Designing an antibody Fv against a dinitrogenase iron-molybdenum cofactor biosynthesis domain-containing protein

Target, from Desulfurobacteriaceae: MRIAVPVNEDNGLDSTICEHFGHAPYFAIIDVEGESINLSIFPNPAVEHAAGQIPRMLAEKGVNMIIASRMGEKAKLFFKQFGIEAVTGASGTLKDIISRITA

Starting antibody, numbered sequentially along each chain: VH: EVQLLESGGGVVQPGGSLRLSCAASGFWILFNKMNWVRQAPGRGLEWVSAIGALGGPTYYADSVKGRFTISRDNSKNTLYLQMNSLRAEDTAVYYCAKLFRIVFVMGQPVPNAYWGQGTLVTVSS VL: DIVMTQSPLSLPVTPGEPASISCRSSQSLLDSKGNNLLDWYLQKPGQSPQLLIYLASNRFSGVPDRFSGSGSGTDFTLKISRVEAEDVGVYYCMQDLELPVTFGQGTRLEIK

Structure prediction before any mutation:
Amino acid sequence: MRIAVPVNEDNGLDSTICEHFGHAPYFAIIDVEGESINLSIFPNPAVEHAAGQIPRMLAEKGVNMIIASRMGEKAKLFFKQFGIEAVTGASGTLKDIISRITA
Amino acid sequence: EVQLLESGGGVVQPGGSLRLSCAASGFWILFNKMNWVRQAPGRGLEWVSAIGALGGPTYYADSVKGRFTISRDNSKNTLYLQMNSLRAEDTAVYYCAKLFRIVFVMGQPVPNAYWGQGTLVTVSS
Amino acid sequence: DIVMTQSPLSLPVTPGEPASISCRSSQSLLDSKGNNLLDWYLQKPGQSPQLLIYLASNRFSGVPDRFSGSGSGTDFTLKISRVEAEDVGVYYCMQDLELPVTFGQGTRLEIK
Repeated sequence: MRIAVPVNEDNGLDSTICEHFGHAPYFAIIDVEGESINLSIFPNPAVEHAAGQIPRMLAEKGVNMIIASRMGEKAKLFFKQFGIEAVTGASGTLKDIISRITA
Repeated sequence: EVQLLESGGGVVQPGGSLRLSCAASGFWILFNKMNWVRQAPGRGLEWVSAIGALGGPTYYADSVKGRFTISRDNSKNTLYLQMNSLRAEDTAVYYCAKLFRIVFVMGQPVPNAYWGQGTLVTVSS
Repeated sequence: DIVMTQSPLSLPVTPGEPASISCRSSQSLLDSKGNNLLDWYLQKPGQSPQLLIYLASNRFSGVPDRFSGSGSGTDFTLKISRVEAEDVGVYYCMQDLELPVTFGQGTRLEIK
């Protein structure tokens, strides 16, 4: 399972969730493999204007899910077309997100 | 803080139906194997059903197979147990539980387990 | 099904004295990684079960060090070095190596 999270910083577990995934300067990748959870963060290579650019980029990285603060219905449909499930309503840090996954 | 809150218990006649709910907070049920465990009055614990993490399978104790259905609604972070064709021996307190699992977060062990307060189901005529 | 057998089923104890509870499984609880998939729970009066010991011997967060678990394979023991009033309740061993998940019958610990 590979999960993407839009984040404002590359500060490990202290990175904060970016409210708008399309404007996120970074994406975090949370890899859930059996009982192991691992984190990596990379700069968002997408430019802020093309619908579908971010879903395609994440799908090419093998992402199965995006966890975000909010997301429009059109964006959710694009993610679904690339086999990426969207979970919305997230807030706080990556530590908070991982805690909600593992708790 | 983690909480599991069961509801939907009550009194029902044999052959009746009930649907139990378990509202989870502080974690996402989507990422966790979730269980129903019951305890008849004055008796021990009996595992009833489980649903696997993500898109994982469902499992049932032989005593409830074909009558009970476990499910979840990820958008509501809620676990369900649909109970049909209820019998007197189904009378119990029903607990929603995340049974023990150890997870390694960045190589560090994180053991966890959580139980709800339980909801009483009474099957009597 | 893996049968879990506890003894004793009733355990009256004088405060400050030790207590010991046995759990035996009908087959080995060792997994392929060498872990014993045996957990101990306490159910205090009027409460839901709470985890005490995981993987046979590890204390869960917040559990006092007077509780200890030991054993391997098919024979397991929970010990309380000095019983206190808040330790009253029913103790269960549980296995989750194979489905169905099974519990011991419970050991009721009471203060004499």

All structures and effects on binding described here are computed, and none has been checked by experiment.

1. Problem: How does heavy-chain p.Asn32His + p.Phe100Arg + p.Phe104Lys compare with the starting template? Solution: It comes out behind in the prediction, with no reliable placement on the target. In the template, Asn32 in CDR-H1 hydrogen-bonds to the backbone of target Ile101. In CDR-H3, Phe104 rests against target Glu35 and pairs backbones with target Glu35 and Ile37, while Phe100 makes no lasting contact. Which change does the harm is unclear.

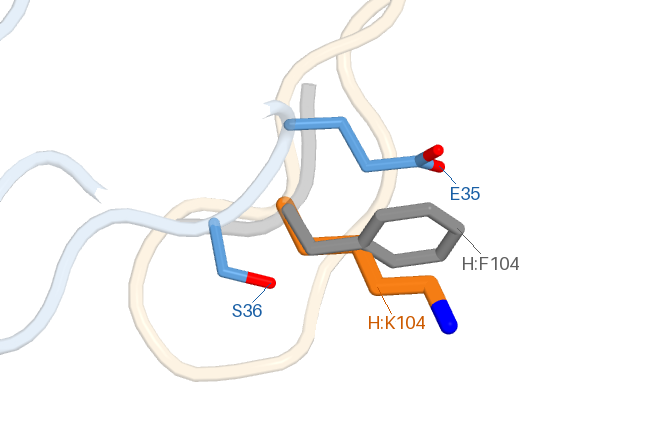
Heavy-chain p.Phe104Lys beside target Glu35 and Ser36, with the old side chain gray, the new one orange and target residues blue. In every panel, a dashed line is a polar contact in that particular model; only those that persist from model to model count as bonds in the text.

2. Problem: What happens with heavy-chain p.Val103Ile + p.Val105Ile + p.Met106Asp, all in CDR-H3? Solution: The candidate falls far behind in the prediction, and its position is uncertain. The template's Val103 contacts target Ile37 and Thr102, Val105 contacts target Ile37 and Ile98, and Met106 lies against target Asn38 and Leu39. Larger side chains may crowd this greasy surface, or a charged aspartate may suit it poorly.

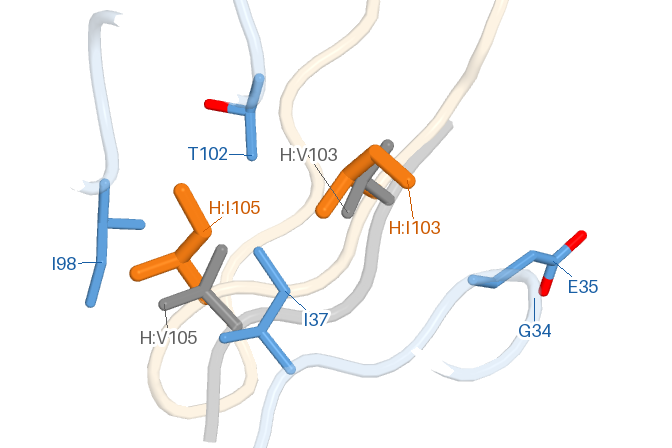
Heavy-chain p.Val103Ile + p.Val105Ile with target Glu35, Ile37, Ile98 and Thr102.

3. Problem: How does heavy-chain p.Leu30Gly + p.Phe31Tyr + p.Val110Pro fare? Solution: Far behind in the prediction, without a dependable binding mode. The template's Leu30 leans on target Met65, and Phe31 sits among target Ile3, Met65, Ile67 and Ile101. Val110 has no persistent contact. Removing the leucine side chain while bringing a hydroxyl to this hydrophobic patch could be costly, and proline might also reshape CDR-H3.

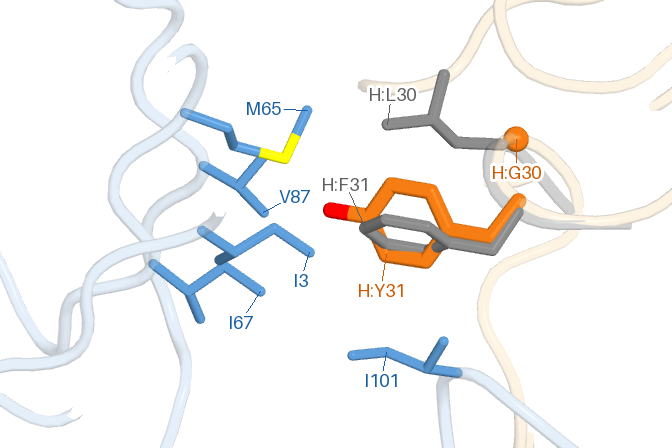
Heavy-chain p.Phe31Tyr + p.Leu30Gly, overlaid on the earlier design's pose, with target Ile3, Met65, Ile67, Val87 and Ile101.

4. Problem: Where does heavy-chain p.Phe27Leu + p.Leu54Gln + p.Phe104Asn land? Solution: The prediction puts it behind and cannot place it firmly. In the template, Phe27 in CDR-H1 covers target Arg100 and Ala103, Leu54 in CDR-H2 meets target Met1, and Phe104 lies on target Glu35. Each replacement is smaller or more polar, so lost nonpolar packing is a plausible cause.

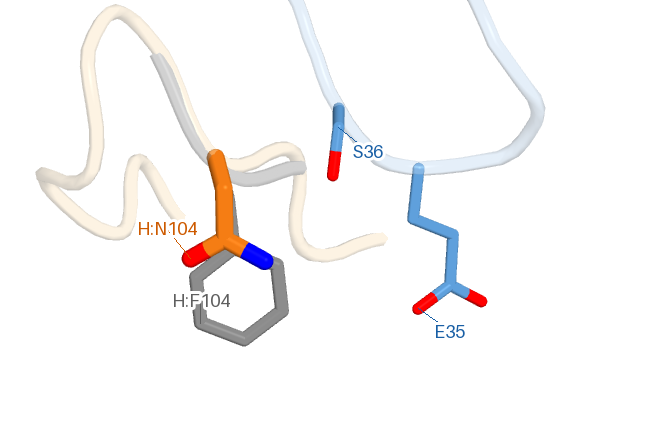
Heavy-chain p.Phe104Asn near target Glu35 and Ser36.

5. Problem: What comes of heavy-chain p.Asn32Gln + p.Phe104Arg + p.Met106Asp? Solution: It trails the template in the prediction, and no trustworthy complex emerges. An arginine replacing Phe104 might in principle pair with target Glu35. However, the candidate also lengthens the side chain that bonds to target Ile101 and puts a charge where Met106 meets target Leu39. These effects cannot be separated.

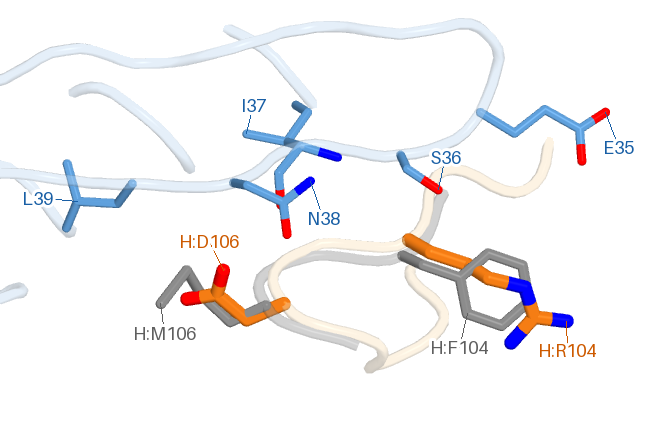
Heavy-chain p.Phe104Arg + p.Met106Asp along target Glu35 through Leu39.

6. Problem: How does heavy-chain p.Asn32Arg + p.Phe104Leu + p.Val110Leu perform? Solution: This candidate comes out far behind in the prediction, with its docking unresolved. Arginine may be too long to reproduce Asn32's bond to the backbone of target Ile101, and leucine offers target Glu35 less surface than Phe104 does. Val110 has no regular target contact to lose.

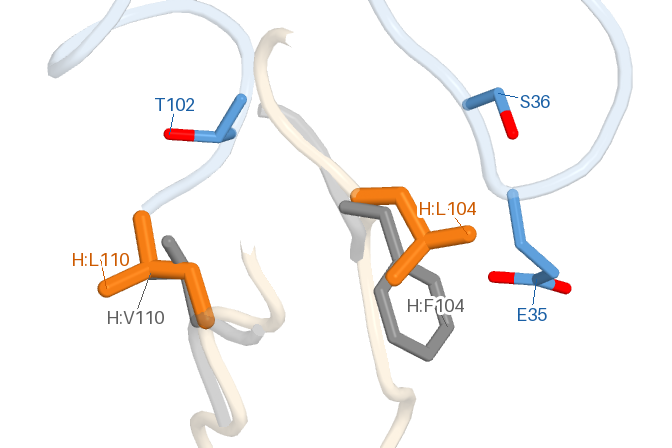
Heavy-chain p.Phe104Leu + p.Val110Leu with target Glu35, Ser36 and Thr102.

7. Problem: What is the effect of heavy-chain p.Phe27Tyr + p.Leu54Ser + p.Asn112Arg? Solution: It ends up behind in the prediction. Tyr27 keeps the contacts with target Arg100 and Ala103, but the short Ser54 only grazes target Met1. In CDR-H3, Arg112 rests on target Thr102 and Ala103 without Asn112's hydrogen bond to the Thr102 backbone. These losses appear to outweigh new contacts of heavy-chain Trp28 with target Val87 and heavy-chain Phe31 with target Met1.

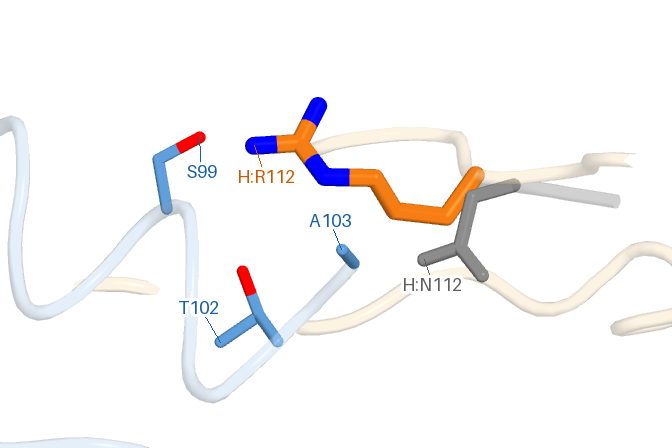
Heavy-chain p.Asn112Arg next to target Ser99, Thr102 and Ala103.

8. Problem: How does heavy-chain p.Phe104Arg + p.Met106Asp + p.Val110Ile turn out? Solution: The prediction leaves it far behind and gives no convincing pose. As in candidate 5, charges replace the nonpolar side chains lying on target Glu35, Asn38 and Leu39. Every candidate with Asp106 has lost its placement, which casts suspicion on that charge, although it never appears alone.

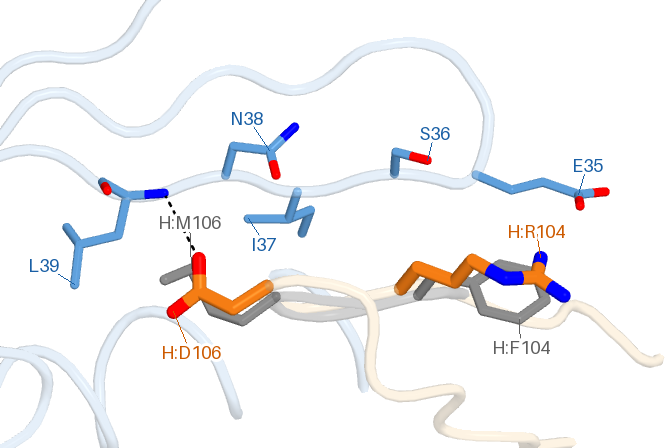
Heavy-chain p.Phe104Arg + p.Met106Asp beside target Glu35, Ser36, Ile37, Asn38 and Leu39.

9. Problem: What does heavy-chain p.Ile102Arg + p.Pro111Val + p.Asn112Thr do? Solution: It comes out far ahead in the prediction and becomes the template. Where Ile102 merely brushes target Glu35, Arg102 forms a salt bridge. Thr112 keeps the hydrogen bond to the backbone of target Thr102 and adds one to target Ala103, while Val111, like the proline, makes no lasting contact. Heavy-chain Phe31 also reaches target Met1, and heavy-chain Val103 reaches target Glu35. The new polar partnerships probably drive the gain, though no change is isolated.

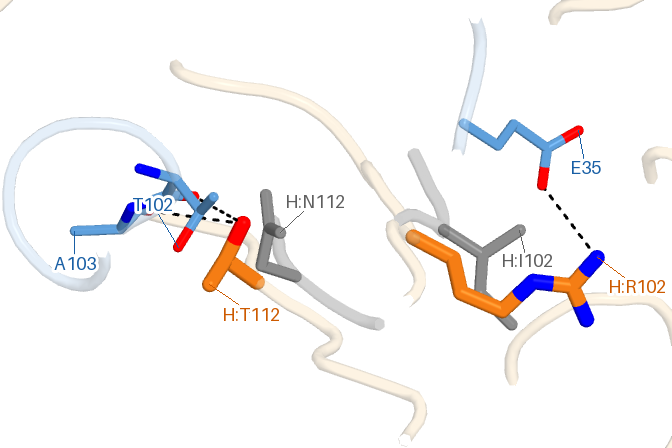
Heavy-chain p.Asn112Thr + p.Ile102Arg with target Glu35, Thr102 and Ala103.

10. Problem: How does heavy-chain p.Val103Asn + p.Thr112Val + p.Tyr114Trp compare with this template? Solution: It drops far behind in the prediction. Valine resembles threonine in shape but lacks its hydroxyl, and position 112 loses its hydrogen bonds to target Thr102 and Ala103. Asn103 brings a polar group against target Ile37, and Trp114 hardly reaches target Ala103, which Tyr114 contacts. Heavy-chain Trp28, Asn32 and Lys98 also lose bonds to the target's C-terminal backbone. A new bond from heavy-chain Arg101 to target Gly34 apparently cannot compensate.

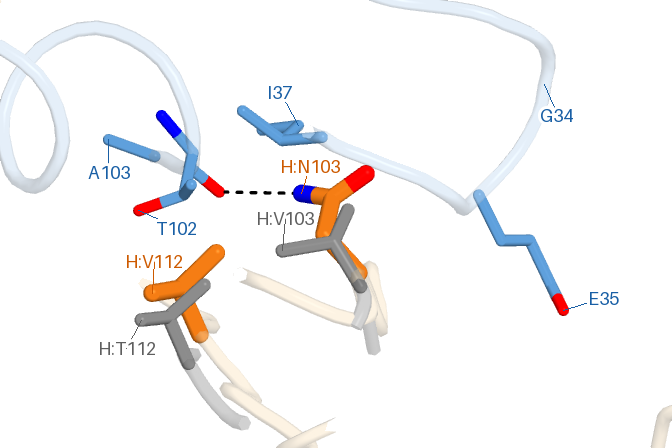
Heavy-chain p.Val103Asn + p.Thr112Val among target Gly34, Glu35, Ile37, Thr102 and Ala103.

11. Problem: What follows from heavy-chain p.Phe27Tyr + p.Phe104His together with light-chain p.Lys33Arg? Solution: The candidate finishes behind in the prediction. Tyr27 still lies on target Arg100 and Ala103, and His104 retains the backbone pairing with target Glu35 and Ile37. Light-chain Arg33, in CDR-L1, forms a salt bridge with target Glu35 just as the lysine does. The contacts offer no explanation for the decline.

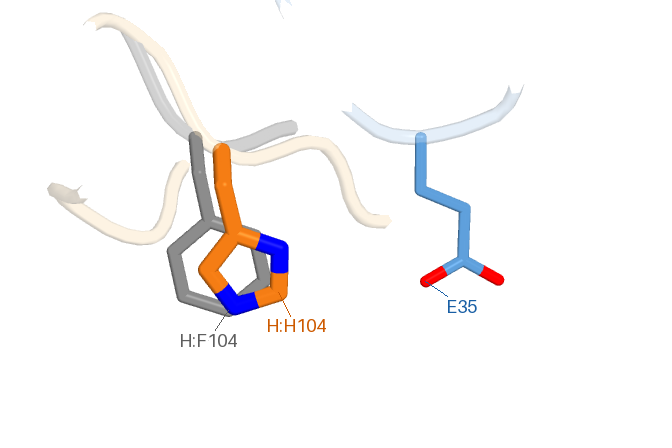
Heavy-chain p.Phe104His beside target Glu35.

12. Problem: Where does heavy-chain p.Asn32His + p.Met106Ile + p.Thr112Trp stand? Solution: Behind the template in the prediction. His32 keeps the bond to target Ile101 and adds contacts with target Thr102 and Ala103. Ile106 trades target Asn38 for Leu13, and Trp112 preserves the bonds to the target backbone. Yet heavy-chain Lys98 loses its bond to target Thr102, and heavy-chain Tyr114 leaves target Ala103. The bulky tryptophan may be displacing its neighbors.

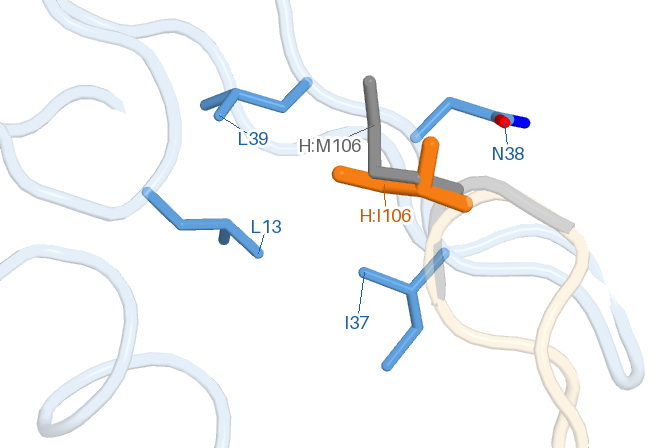
Heavy-chain p.Met106Ile with target Leu13, Ile37, Asn38 and Leu39.

13. Problem: What results from heavy-chain p.Arg102Ile + p.Phe104Lys + p.Thr112Asn? Solution: The prediction places it behind. Restoring Ile102 and Asn112 removes the salt bridge with target Glu35 and the hydrogen bond to target Ala103. Lys104 maintains the backbone pairing but forms no salt bridge. Heavy-chain Phe31 slips off target Met1 and Ile67, and heavy-chain Lys98 loses its bond to target Thr102. This supports the reading of candidate 9, though the lysine confounds the comparison.

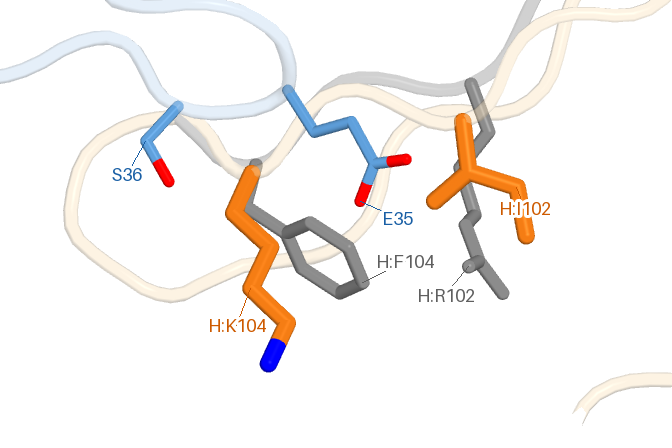
Heavy-chain p.Phe104Lys + p.Arg102Ile near target Glu35 and Ser36.

14. Problem: How does heavy-chain p.Leu30Phe + p.Phe31Ala + p.Asn32His, all in CDR-H1, fare? Solution: It moves ahead in the prediction and is carried forward as the template. Leu30 only skims target Met65 and Val87, whereas Phe30 settles against both, plus target Met1, Ile3 and Ile67. It takes over much of the role of Phe31, whose small replacement probably makes room. His32 keeps the bond to target Ile101 and contacts target Thr102, but it also appears in candidates that trail. Elsewhere on the heavy chain, Leu54 gains contact with target Asn64, framework Asn74 bonds to target Glu85, and Arg101 bonds to target Gly34. Phe27 leaves target Arg100, and Met106 loses its backbone bond to target Ile37.

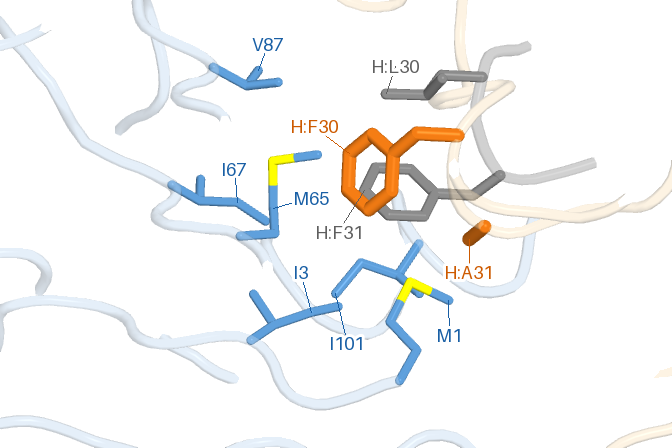
Heavy-chain p.Leu30Phe + p.Phe31Ala with target Met1, Ile3, Met65, Ile67, Val87 and Ile101.

15. Problem: What happens with heavy-chain p.Lys33Glu + p.Tyr114His together with light-chain p.Leu37Arg? Solution: This candidate comes out ahead in the prediction and replaces the template. His114 rests on target Ala103 as the tyrosine does. Neither heavy-chain position 33 nor light-chain position 37 contacts the target consistently, before or after. Heavy-chain Thr112 shows a bond to the backbone of target Thr102 that the preceding template's model lacks. The effect may be indirect, since the changed residues' own contacts do not account for it.

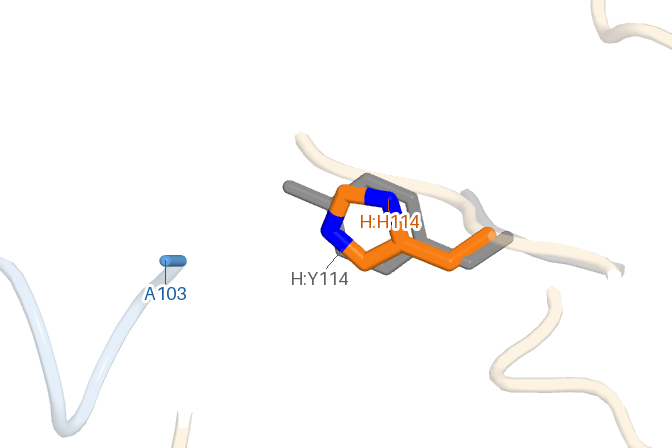
Heavy-chain p.Tyr114His beside target Ala103.

16. Problem: How does heavy-chain p.Phe27Gln + p.Phe30Leu + p.Val110Glu perform? Solution: It slips behind in the prediction. Gln27 still meets target Ala103, but Leu30 covers only target Met65 and Val87, abandoning Met1, Ile3 and Ile67. Glu110 loses the valine's faint contact with target Thr102, and heavy-chain Thr112 lets go of target Thr102 and Ala103. Target Glu85 now bonds to the backbone of heavy-chain Asn74 and Ser75, but sits near the like charge of heavy-chain Asp73. An underfilled hydrophobic patch is a likely contributor.

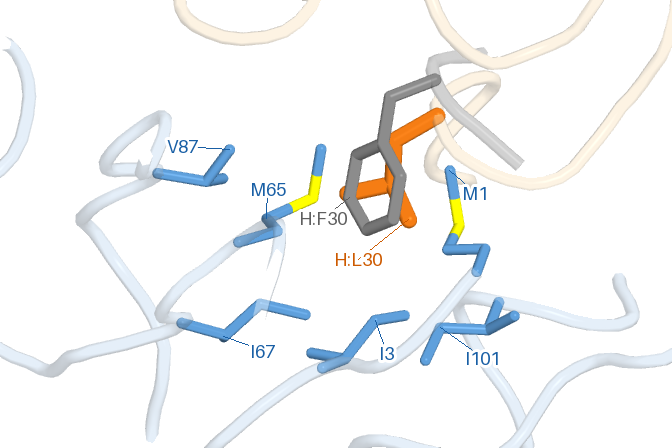
Heavy-chain p.Phe30Leu with target Met1, Ile3, Met65, Ile67, Val87 and Ile101.

The best design is candidate 15, which combines the changes of candidates 9, 14 and 15. It comes out far ahead of the start in the prediction, with a confidently modeled interface.

Final sequence: VH: EVQLLESGGGVVQPGGSLRLSCAASGFWIFAHEMNWVRQAPGRGLEWVSAIGALGGPTYYADSVKGRFTISRDNSKNTLYLQMNSLRAEDTAVYYCAKLFRRVFVMGQPVVTAHWGQGTLVTVSS VL: DIVMTQSPLSLPVTPGEPASISCRSSQSLLDSKGNNRLDWYLQKPGQSPQLLIYLASNRFSGVPDRFSGSGSGTDFTLKISRVEAEDVGVYYCMQDLELPVTFGQGTRLEIK

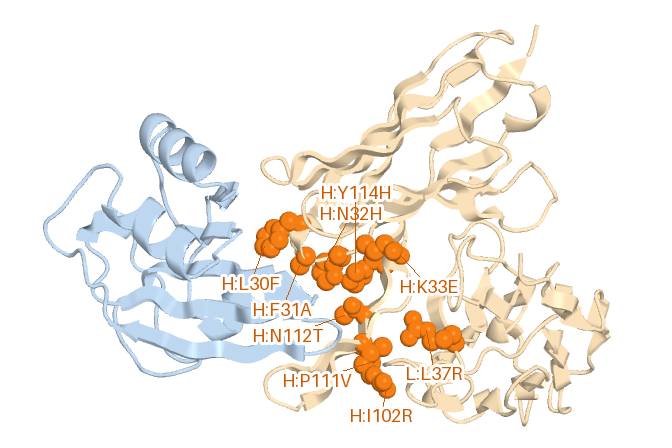
The final complex, with the target pale blue, the binder pale orange and side chains that differ from the start as orange spheres.

What does this target want from a binder? The predictions favor large aromatics on its hydrophobic face. Heavy-chain Phe30, with a small neighbor at 31, covers target Met1, Ile3, Met65, Ile67 and Val87, while heavy-chain Trp28 extends the packing to target Ile97, Arg100 and Ile101. They also favor hydrogen-bond donors for the backbone of target Ile101 through Ala103, supplied by heavy-chain His32, Lys98 and the compact Thr112.

At target Glu35, the favored partners are positive: heavy-chain Arg102 and light-chain Lys33. Alongside, heavy-chain Val103, Phe104, Val105 and Met106 lay nonpolar side chains around target Glu35, Ile37, Ile98 and Leu13, with positions 104 and 106 pairing with the target backbone in the final model.

Because changes always come in groups, the cautions are tentative. On the heavy chain, the predictions disfavor leaving both 30 and 31 without an aromatic, replacing Phe27 or Phe104, making 54 or 103 polar, placing aspartate at 106, and giving 112 a bulky or purely nonpolar side chain.